Computational notes on an antibody Fv against a corrinoid adenosyltransferase

The target was a corrinoid adenosyltransferase from a bacterium of the Microgenomates group, an enzyme of the family that transfers an adenosyl group onto the cobalt of vitamin B12-type cofactors. The sequence used may be one domain of the full protein. Everything recorded here, structures and outcomes alike, was computed by a structure prediction model, and none of it has been tested at the bench.

Target sequence: MSIYTKTGDKGMTSIFGGKRVPKSAIQIEAIGAVDEASSFLGFALGAEVDKTTRKRLSDIQHDLYQLMGYLAGVKLQDKELMARVSFLEKEIDCMEKALPKLTRFILPQGSEASVRLHLARVAVRRAERQVVHFLKNSQEKLAGSATILQYLNRLSDYLFVLARTFNRGEKIT

The site was mostly helical. One patch was rich in acidic residues, with Glu89, Asp93, Glu96 and Asp157 close to Asn153, Arg154 and Phe160. A second patch combined Val132, Leu135, Lys136 and Leu149 with the loop running from Glu140 to Gly144 and the start of the helix after it, at Ser145 and Ala146.

The binder was an antibody Fv, its heavy chain written HC and its light chain LC. Residues were numbered sequentially along each chain, not by an antibody scheme.

Starting design: VH: EVQLVESGGGLVQPGKSLKLSCEASGFIISLYHMHWVRQAPGRGLESVAYIIKRTGGTKYADAVKGRFTVSRDNAKNLLFLQMNILKSEDTAMYYCARGEQFLQYWGQGTMVTVSS VL: DIQMTQSPSSLPASLGDRVTINCQASQDTDAPFNWYQQKPGKAPKLLIYYDNILLDGVPSRFSGSGSGRDSSFTISSLESEDIGSYYCQQHYRGTVTFGPGTKLEIK

Structure prediction before any mutation:
């Protein structure tokens, strides 16, 4: 069980029972969370989805591979990542125009593709939290950190809306 | 490039109304939480109102509830602040800002002066 | 709802000084602190988010911390372009709250 402290641990964070976790372990956890999100996208690709969706999910897996590199210290190409954020925004906007407006919460249930995309979505949200945790505990400034977080945030929104397109009979709470 | 440009400020008498606009470029406004933050002359920053990404839910500071309304036009990428029943204490620079946990992007502001 | 305080309210300092500005929330919200700079006649500019993460383009002489109800903001060696007002901020349960600000002046 991991316990996050708010003591301003001076480059360290407690995980359990007061034991400090080395920064390399926190880095590995963040990279692993992004990798897990990519694996859940692969799981979603195992469902019946159209060719355009397959291409887009594969391109997103490439983005996540690049993000893992950035978290490991590879130089971020900020303009290229922002272009990916813009692409996700345009796709969300396009899909939402074709969907009924949400006035209530929806449950993440439905077709096989839809439920697998929701699993990927929550994995992306977890990855975002782990990246914040890593950045707070890094002694070195990571260029483009805000852009990385923006991408992950937009990606979770994208996956939510995409899952809706595969489940027109949405179950409302 | 993300840009926010406010407009619609000016001199107005107490009890009157004024509508501020914020034009967003470089992003789709409905996909982000959007805020109005004000600053009275010589004073600090005060959050006034915000609108939640996608759903459009709103929240207001107590001082402006029932008088101010935040809204957006997603097709035109505009954020609005309708200010009714203006009071002298509403005199401030009004900023449009984007963010949730922190406000990374700000406009340069539009000045509203409420006096006789 | 939370209230924020900052100390000092005004801080005259010399070039090259290490300066520290403190911020305190009225209760422990588990929310991180963010720090903004506002130069005279300009809009606020985010410098630090999530207690201690510097936004791109922010010089390394700036730093922040957060623990419990408390946050500090430090300039390790004051430069002339650092003149302005500094604000702490939290987001808690949908509400953005700013501290009252600290005016930093070169003496």
């Amino acid at each position: 069980m991991s316990i996050y402290t708010k003591t301003g641990d001076k480059g360290m964070t407690s995980i359990f029972g007061g034991k400090r976790v080395p920064k390399s372990a926190i880095q590995i956890e963040a990279i692993g969370a992004v990798d897990e999100a990519s694996s859940f996208l692969g799981f979603a690709l195992g469902a019946e989805v159209d060719k355009t969706t397959r291409k887009r999910l594969s391109d997103i897996q490439h983005d996540l591979y690049q993000l893992m590199g950035y978290l490991a210290g590879v130089k971020l190409q900020d303009k290229e990542l922002m272009a990916r954020v813009s692409f996700l925004e345009k796709e969300i906007d396009c899909m939402e125009k074709a969907l009924p407006k949400l006035t209530r919460f929806i449950l993440p249930q439905g077709s096989e593709a839809s439920v697998r995309l929701h699993l990927a979505r929550v994995a992306v949200r977890r990855a975002e939290r782990q990246v914040v945790h890593f950045l707070k505990n890094s002694q070195e400034k990571l260029a483009g950190s805000a852009t990385i977080l923006q991408y992950l945030n937009r990606l979770s929104d994208y996956l939510f809306v995409l899952a809706r397109t595969f489940n027109r009979g949405e179950k409302i709470t | 490039e993300v840009q926010l440009v406010e407009s619609g400020g000016g001199l107005v008498q107490p009890g009157k109304s004024l509508k501020l606009s914020c034009e967003a470029s470089g992003f789709i406004i409905s996909l982000y939480h959007m805020h109005w933050v004000r600053q009275a002359p010589g004073r600090g920053l005060e959050s006034v109102a915000y609108i939640i990404k996608r759903t459009g839910g709103t929240k207001y500071a107590d001082a402006v509830k029932g008088r101010f309304t935040v809204s957006r036009d997603n097709a035109k990428n505009l954020l609005f602040l309708q200010m009714n029943i203006l009071k002298s204490e509403d005199t401030a620079m009004y900023y449009c800002a984007r963010g949730e946990q922190f406000l990374q992007y700000w406009g340069q502001g539009t000045m509203v002066t409420v006096s006789s | 709802d939370i209230q924020m305080t900052q100390s000092p309210s005004s801080l005259p300092a010399s070039l090259g000084d290490r300066v520290t500005i403190n911020c305190q929330a009225s209760q422990d919200t588990d929310a991180p602190f963010n720090w903004y700079q506002q130069k005279p006649g300009k809009a606020p500019k985010l410098l630090i988010y999530y207690d201690n993460i510097l936004l791109d383009g922010v010089p390394s002489r700036f730093s922040g911390s957060g623990s419990g109800r408390d946050s500090s903001f430090t300039i390790s060696s004051l430069e002339s372009e650092d003149i302005g007002s500094y604000y702490c901020q939290q987001h808690y349960r949908g509400t953005v709250t700013f501290g009252p600000g600290t005016k930093l002046e070169i003496k």

In the starting model, HC covered the acidic patch. Lys53 and Arg54, in the second CDR, formed salt bridges with target Asp157 and Glu96, while Ile28, Leu31 and Tyr32, in the first CDR, sat around target Glu89. LC covered the second patch, largely through its second CDR: Tyr50 lay against target Val132 and Lys136, Asp51 paired with Lys136, and Asn52 hydrogen-bonded to the backbone of Lys136. Tyr49, just before that loop, bonded to Ser145 and to the backbone of Ala146.

Serine in place of HC Gly56 and aspartate in place of LC Pro32, on the target: probable improvement. The first mutant became the best design so far. Neither original residue had a steady contact with the target. Serine at HC 56, in the second CDR, gained none, whereas Asp32, in the first CDR of LC, formed a salt bridge with target Lys136. That new pairing of opposite charges may have helped, but the two substitutions came together and could not be told apart here.

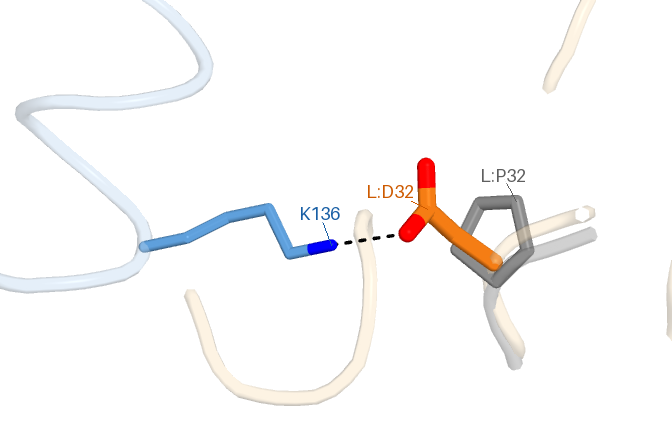
Aspartate in place of LC Pro32, with target Lys136; the old side chain is gray, the new one orange and the target blue. Dashes in these pictures mark polar contacts in a single prediction; the text follows the consensus of the predictions, so the two can differ.

What was modeled next was lysine in place of HC Arg54, tryptophan in place of LC Asn52 and tyrosine in place of LC Ile53, and it appeared to impair binding to the target severely. The best design so far was kept. In it, Arg54 paired with target Glu96 and Asp157 and rested on Phe160, Asn52 bonded to the backbone of Lys136, and Ile53 lay against Leu135 and Lys136. The model gave the mutant no dependable placement, so there were no new contacts to read. Lysine kept the positive charge, so charge alone does not account for the loss; the two bulkier LC side chains may have crowded their patch, though nothing separated the three substitutions.

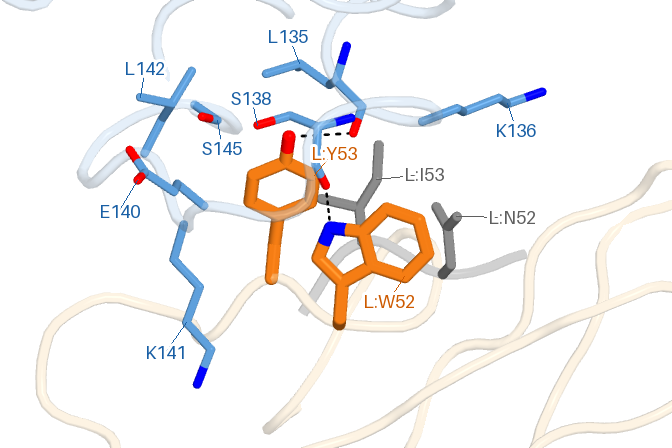
Tyrosine in place of LC Ile53 and tryptophan in place of LC Asn52, near target Leu135, Lys136 and Lys141.

Against the target, the mutant with glutamate in place of LC Tyr50 was predicted to perform far worse than the best design so far, which therefore stood. Tyr50 had lain against target Val132, Lys136 and Leu149, and with glutamate the modelled complex lost its reliable arrangement. This was a single substitution, so the predicted loss belongs to it. Glutamate has a charge that could in principle attract Lys136, but it lacks the aromatic ring that covered Val132 and Leu149, and that missing ring is the likelier reason.

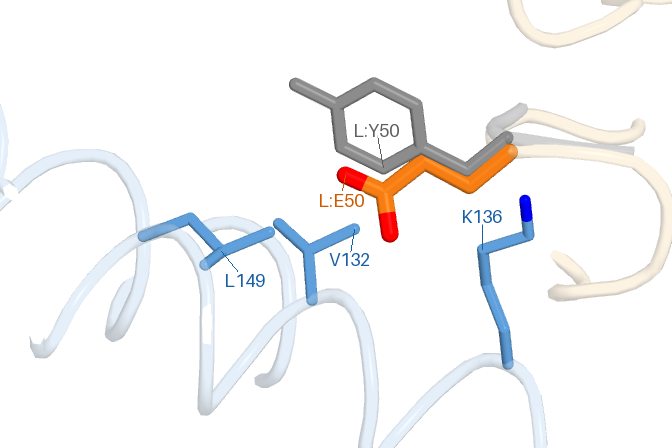
Glutamate in place of LC Tyr50, laid onto the earlier design's pose, with target Val132, Lys136 and Leu149.

As a result of tryptophan in place of LC Tyr49, predicted affinity decreased greatly, and the substitution was not carried forward. Tyr49 belongs to the framework, yet it reached the target through hydrogen bonds to Ser145 and to the backbone of Ala146. No trustworthy pose came back for the mutant. Tryptophan is also aromatic, but it is larger and has no hydroxyl, so it probably could not replace those bonds.

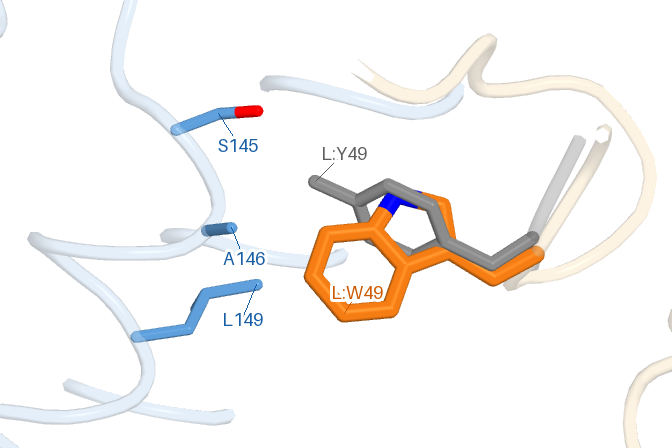
Tryptophan in place of LC Tyr49, with target Ser145, Ala146 and Leu149.

Asparagine in place of HC Ile28 and proline in place of HC Arg54, on the target: probable impairment, and a large one. The best design so far stayed in place. Ile28 had sat against target Glu89 and Asp93, and Arg54 had bridged to Glu96 and Asp157 while resting on Phe160. The mutant's interface could not be placed with any certainty. Proline carries no charge and could not have answered the two acids, which may explain much of the loss, although the change at Ile28 was never seen apart from it.

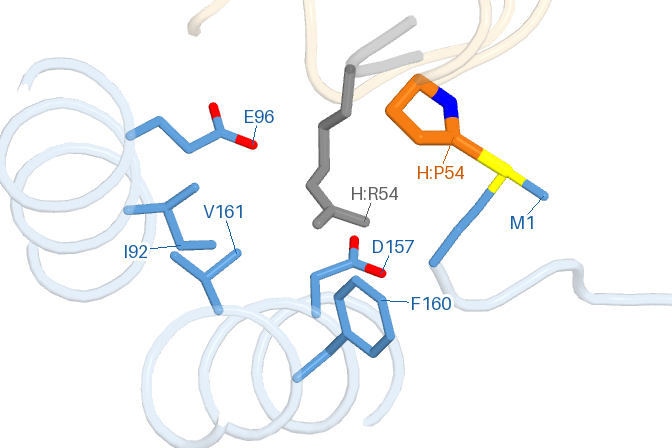
Proline in place of HC Arg54, with target Glu96, Asp157 and Phe160 among the residues drawn.

What was modeled here was arginine in place of LC Tyr50 and methionine in place of LC Asp51, and it appeared to impair binding to the target by a wide margin. The mutant was set aside. Before the change, Tyr50 covered target Val132, Lys136 and Leu149, and Asp51 formed a salt bridge with Lys136. Afterward the model was unsure where the binder belonged. The pair of substitutions removed a negative charge and added a positive one close to a lysine, so repulsion is a reasonable inference.

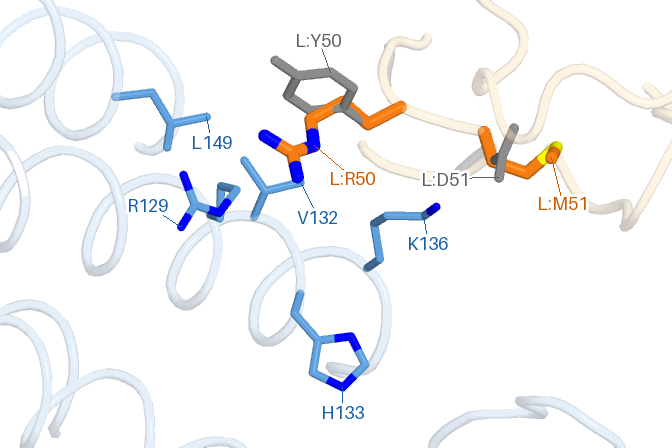
Arginine in place of LC Tyr50 and methionine in place of LC Asp51, laid onto the earlier design's pose, with target Val132, Lys136 and Leu149 among the residues drawn.

Against the target, the mutant with arginine in place of LC Tyr50, serine in place of LC Asp51 and lysine in place of LC Asn52 was predicted to perform far worse than the best design so far, which again remained the reference. Besides the contacts of Tyr50 and Asp51, this mutant gave up the hydrogen bond from Asn52 to the backbone of target Lys136. No firm pose was found. Two new positive side chains around Lys136, with the neighboring aspartate gone, probably made the local charge unfavorable; how much each substitution contributed is unknown.

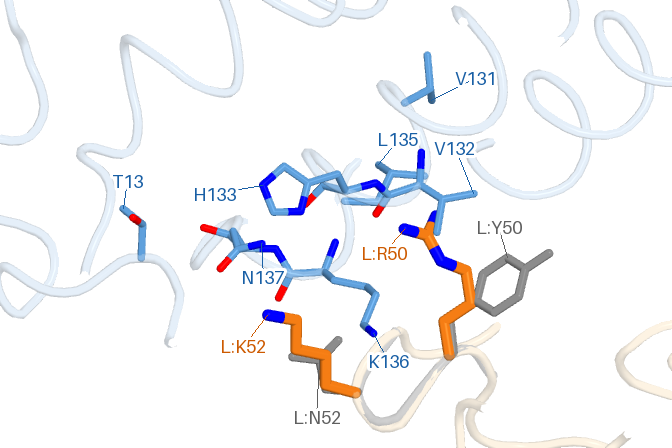
Arginine in place of LC Tyr50 and lysine in place of LC Asn52, laid onto the earlier design's pose, with target Val132, Leu135 and Lys136 among the residues drawn.

As a result of glycine in place of LC Tyr49, glutamine in place of LC Asp51 and asparagine in place of LC Asp56, predicted affinity decreased sharply, and the best design so far was unchanged. Tyr49 had bonded to target Ser145 and the backbone of Ala146, Asp51 had paired with Lys136, and Asp56 had bonded to the backbone of Gly144. The mutant had no pose worth interpreting. Glycine has no side chain with which to make the bonds of Tyr49, and this may be part of the reason, but three changes at once leave the shares open.

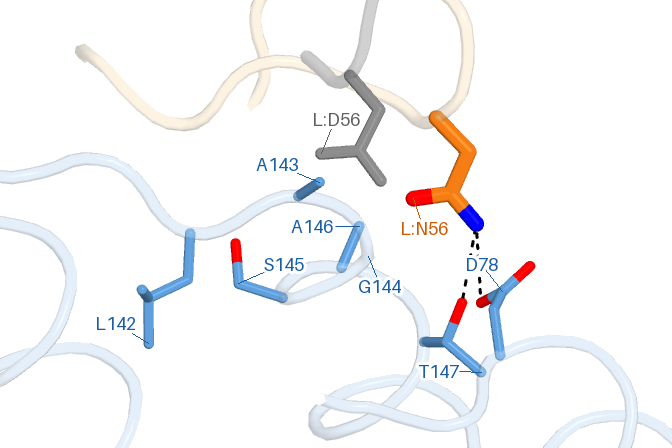
Asparagine in place of LC Asp56, with target Asp78, Ala143 and Gly144 among the residues drawn.

Tyrosine in place of HC Leu31, aspartate in place of LC Asn52 and tryptophan in place of LC Ile53, on the target: probable impairment, again large. None of the three was retained. Leu31 had rested on target Glu89 and Ile92, with its backbone bonded to Arg154; Asn52 had held the backbone of Lys136; Ile53 had covered Leu135 and Lys136. The predicted complex became too uncertain to show what replaced these contacts. Two of the new side chains were much bulkier than the old ones, so poor fit is one possible cause.

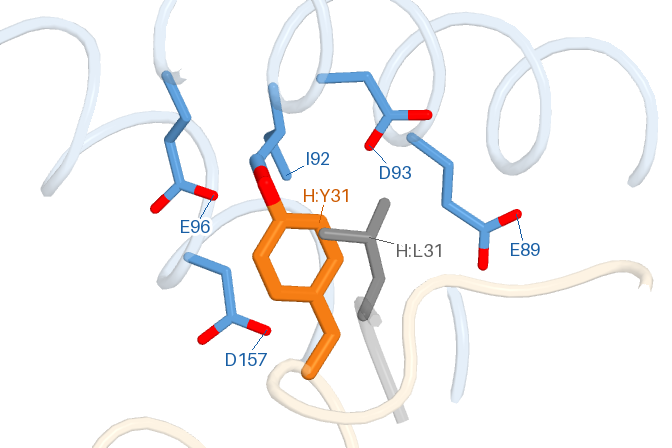
Tyrosine in place of HC Leu31, with target Glu89, Ile92 and Asp93 among the residues drawn.

What was modeled in this case was histidine in place of LC Asn52, and it appeared to impair binding to the target heavily. The best design so far was kept. Because nothing else changed, this mutant tied a large predicted loss to position 52 itself. Asn52 had used its side chain to hydrogen-bond to the backbone of target Lys136 and had also rested against that residue. No well-defined pose replaced this arrangement, and the likely reading is that the histidine ring could not stand in for the smaller amide.

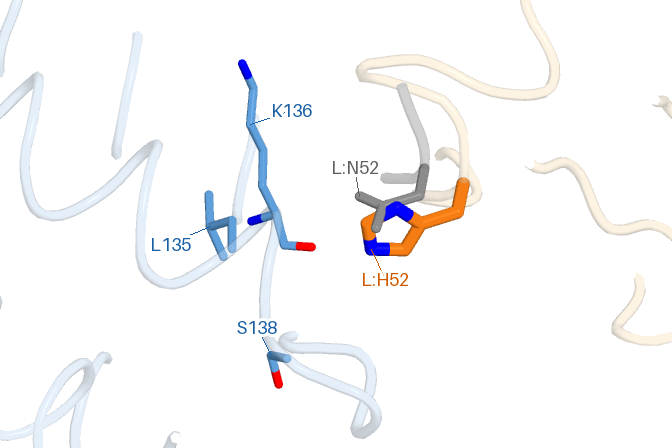
Histidine in place of LC Asn52, with target Leu135, Lys136 and Ser138.

Against the target, the mutant with proline in place of LC Asp32 was predicted to perform on par with the best design so far, which was left as it was. The substitution undid one half of the first mutant, and the salt bridge to target Lys136 disappeared with it. That bridge therefore seems to have added little. The mutant differed from the starting design only by serine at HC 56, which hints that the serine accounted for much of the earlier gain, though it touched nothing on the target and the contacts do not say how.

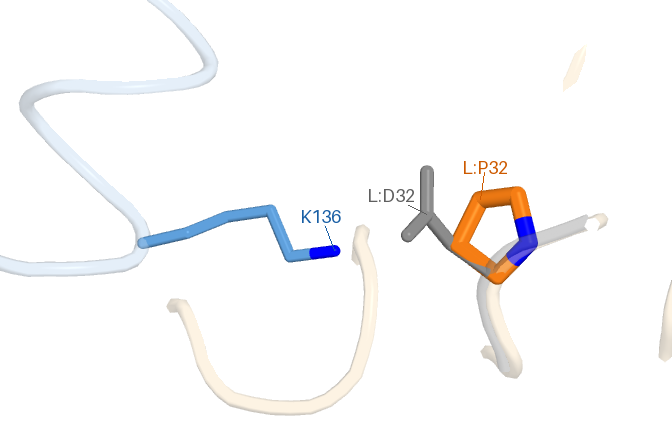
Proline in place of LC Asp32, with target Lys136.

As a result of tyrosine in place of HC Leu31 and tyrosine in place of HC Lys53, predicted affinity decreased greatly, and neither substitution was adopted. Lys53 had hydrogen-bonded to target Asn153 and formed a salt bridge with Asp157, despite lying near the like-charged Arg154. Leu31 had its contacts with Glu89, Ile92 and Arg154. The model could not settle the mutant against the site. Tyrosine is neutral and could not keep the salt bridge to Asp157, a plausible cause, but the change at Leu31 may have mattered as well.

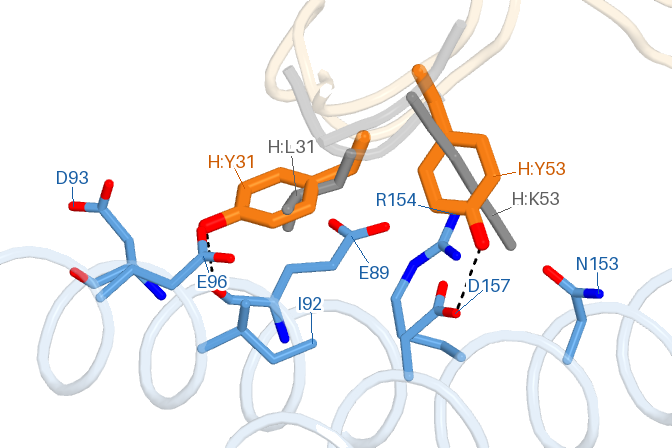
Tyrosine in place of HC Leu31 and of HC Lys53, with target Glu89, Asn153 and Asp157 among the residues drawn.

Glycine in place of LC Tyr49 and methionine in place of LC Leu55, on the target: probable impairment, large in size. The best design so far carried on. Leu55 had met the target only through a backbone hydrogen bond to Lys141, and methionine is likewise hydrophobic. Tyr49 had more to lose, since its bonds to Ser145 and Ala146 needed a side chain that glycine lacks. That makes the glycine the stronger suspect, but the pair was not separated, and the mutant's pose was too vague to help.

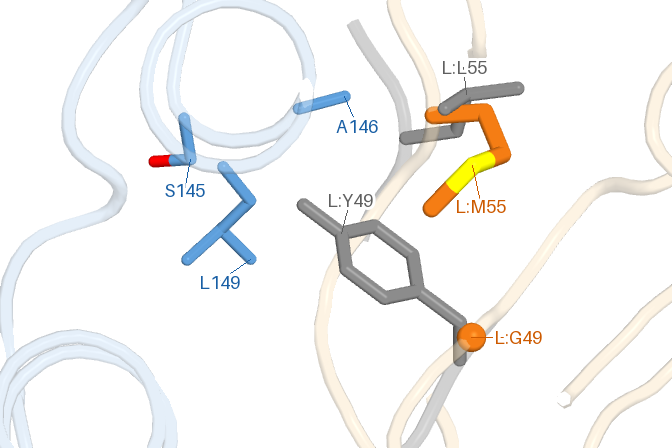
Glycine in place of LC Tyr49 and methionine in place of LC Leu55, with target Ser145, Ala146 and Leu149.

What was modeled next was arginine in place of HC Ser30, and it appeared to enhance binding to the target. This mutant became the best design so far. Ser30, in the first CDR, had no steady contact with the target. Arginine formed salt bridges with target Asp93 and Glu96, while nearby Tyr32 gave up its hydrogen bond to Arg154. As the only substitution, it owns the predicted gain, most likely because a positive charge was added where the target is acidic.

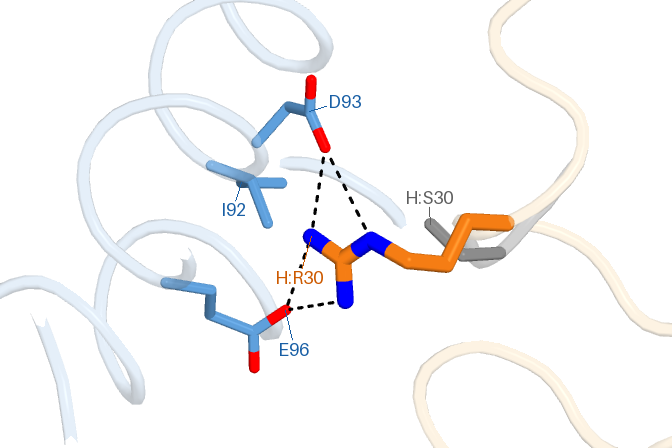
Arginine in place of HC Ser30, with target Ile92, Asp93 and Glu96.

Against the target, the mutant with leucine in place of HC Ile29, tryptophan in place of LC Leu54 and serine in place of LC Thr95 was predicted to perform better than the best design so far, and it took over that place. HC 29 and LC 95 had no steady target contact before or after. Trp54 stayed against target Lys141, where Leu54 had been. Elsewhere, HC Leu31 lost its contact with Ile92, and LC Tyr50 its contact with Lys136. The broad aromatic surface of tryptophan may suit the lysine better, but the contacts give no clear explanation, and the three substitutions were not tested apart.

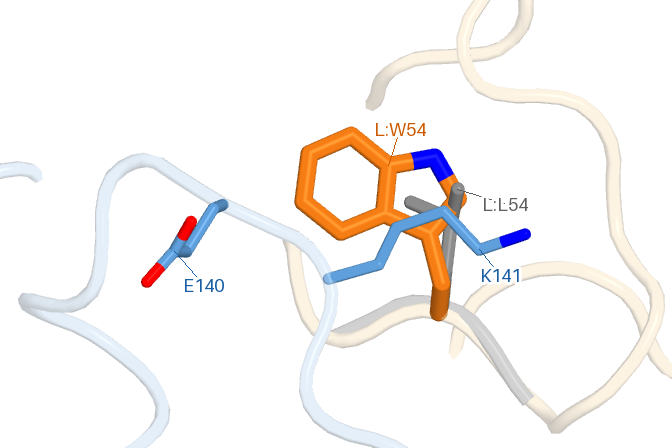
Tryptophan in place of LC Leu54, with target Glu140 and Lys141.

That mutant was the overall best of the series, and it was predicted to bind far better than the starting design, with a confidently modelled interface. It carried Leu29, Arg30 and Ser56 in HC, and Asp32, Trp54 and Ser95 in LC.

Final design: VH: EVQLVESGGGLVQPGKSLKLSCEASGFILRLYHMHWVRQAPGRGLESVAYIIKRTSGTKYADAVKGRFTVSRDNAKNLLFLQMNILKSEDTAMYYCARGEQFLQYWGQGTMVTVSS VL: DIQMTQSPSSLPASLGDRVTINCQASQDTDADFNWYQQKPGKAPKLLIYYDNIWLDGVPSRFSGSGSGRDSSFTISSLESEDIGSYYCQQHYRGSVTFGPGTKLEIK

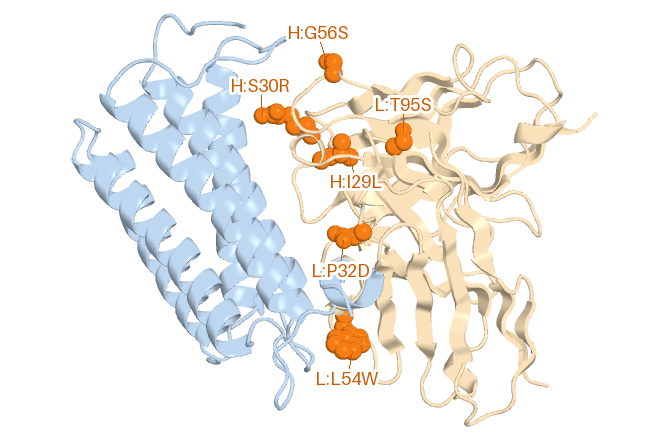
The whole final complex, with the target pale blue, the binder pale orange, and the side chains that differ from the start as orange spheres.

Taken together, the predictions favored a binder that meets the target's acidic patch with positive charge. Arginine at HC 30, facing Asp93 and Glu96, was the clearest case. Arg54, facing Glu96 and Asp157, and Lys53, facing Asp157 and Asn153, were best left alone, although their replacements were only tried alongside other changes. The same doubt applies to Ile28 and to Leu31, where tyrosine appeared only in mutants that lost.

Around Lys136, the predictions favored keeping the LC loop nearly intact. Position 50 called for an aromatic side chain, since glutamate alone was costly and arginine failed in combination. Position 49 called for tyrosine: tryptophan alone was costly, and glycine failed in company. Position 52 called for asparagine, because histidine alone undid the prediction and tryptophan, lysine and aspartate all failed within groups. Asp51 suited the lysine by charge, and no neutral replacement was part of a successful mutant. Ile53, Leu55 and Asp56 also looked safer unchanged, on weaker evidence. Tryptophan was accepted at position 54 over Lys141, while position 32 seemed indifferent to whether it held aspartate or proline.

What the predictions disfavored was added positive charge beside Lys136, lost charge opposite the acids, and larger side chains at LC 52 and 53. They also suggested that a new salt bridge is not always worth much, and that a substitution away from the contacts, such as serine at HC 56, can matter for reasons the model does not show.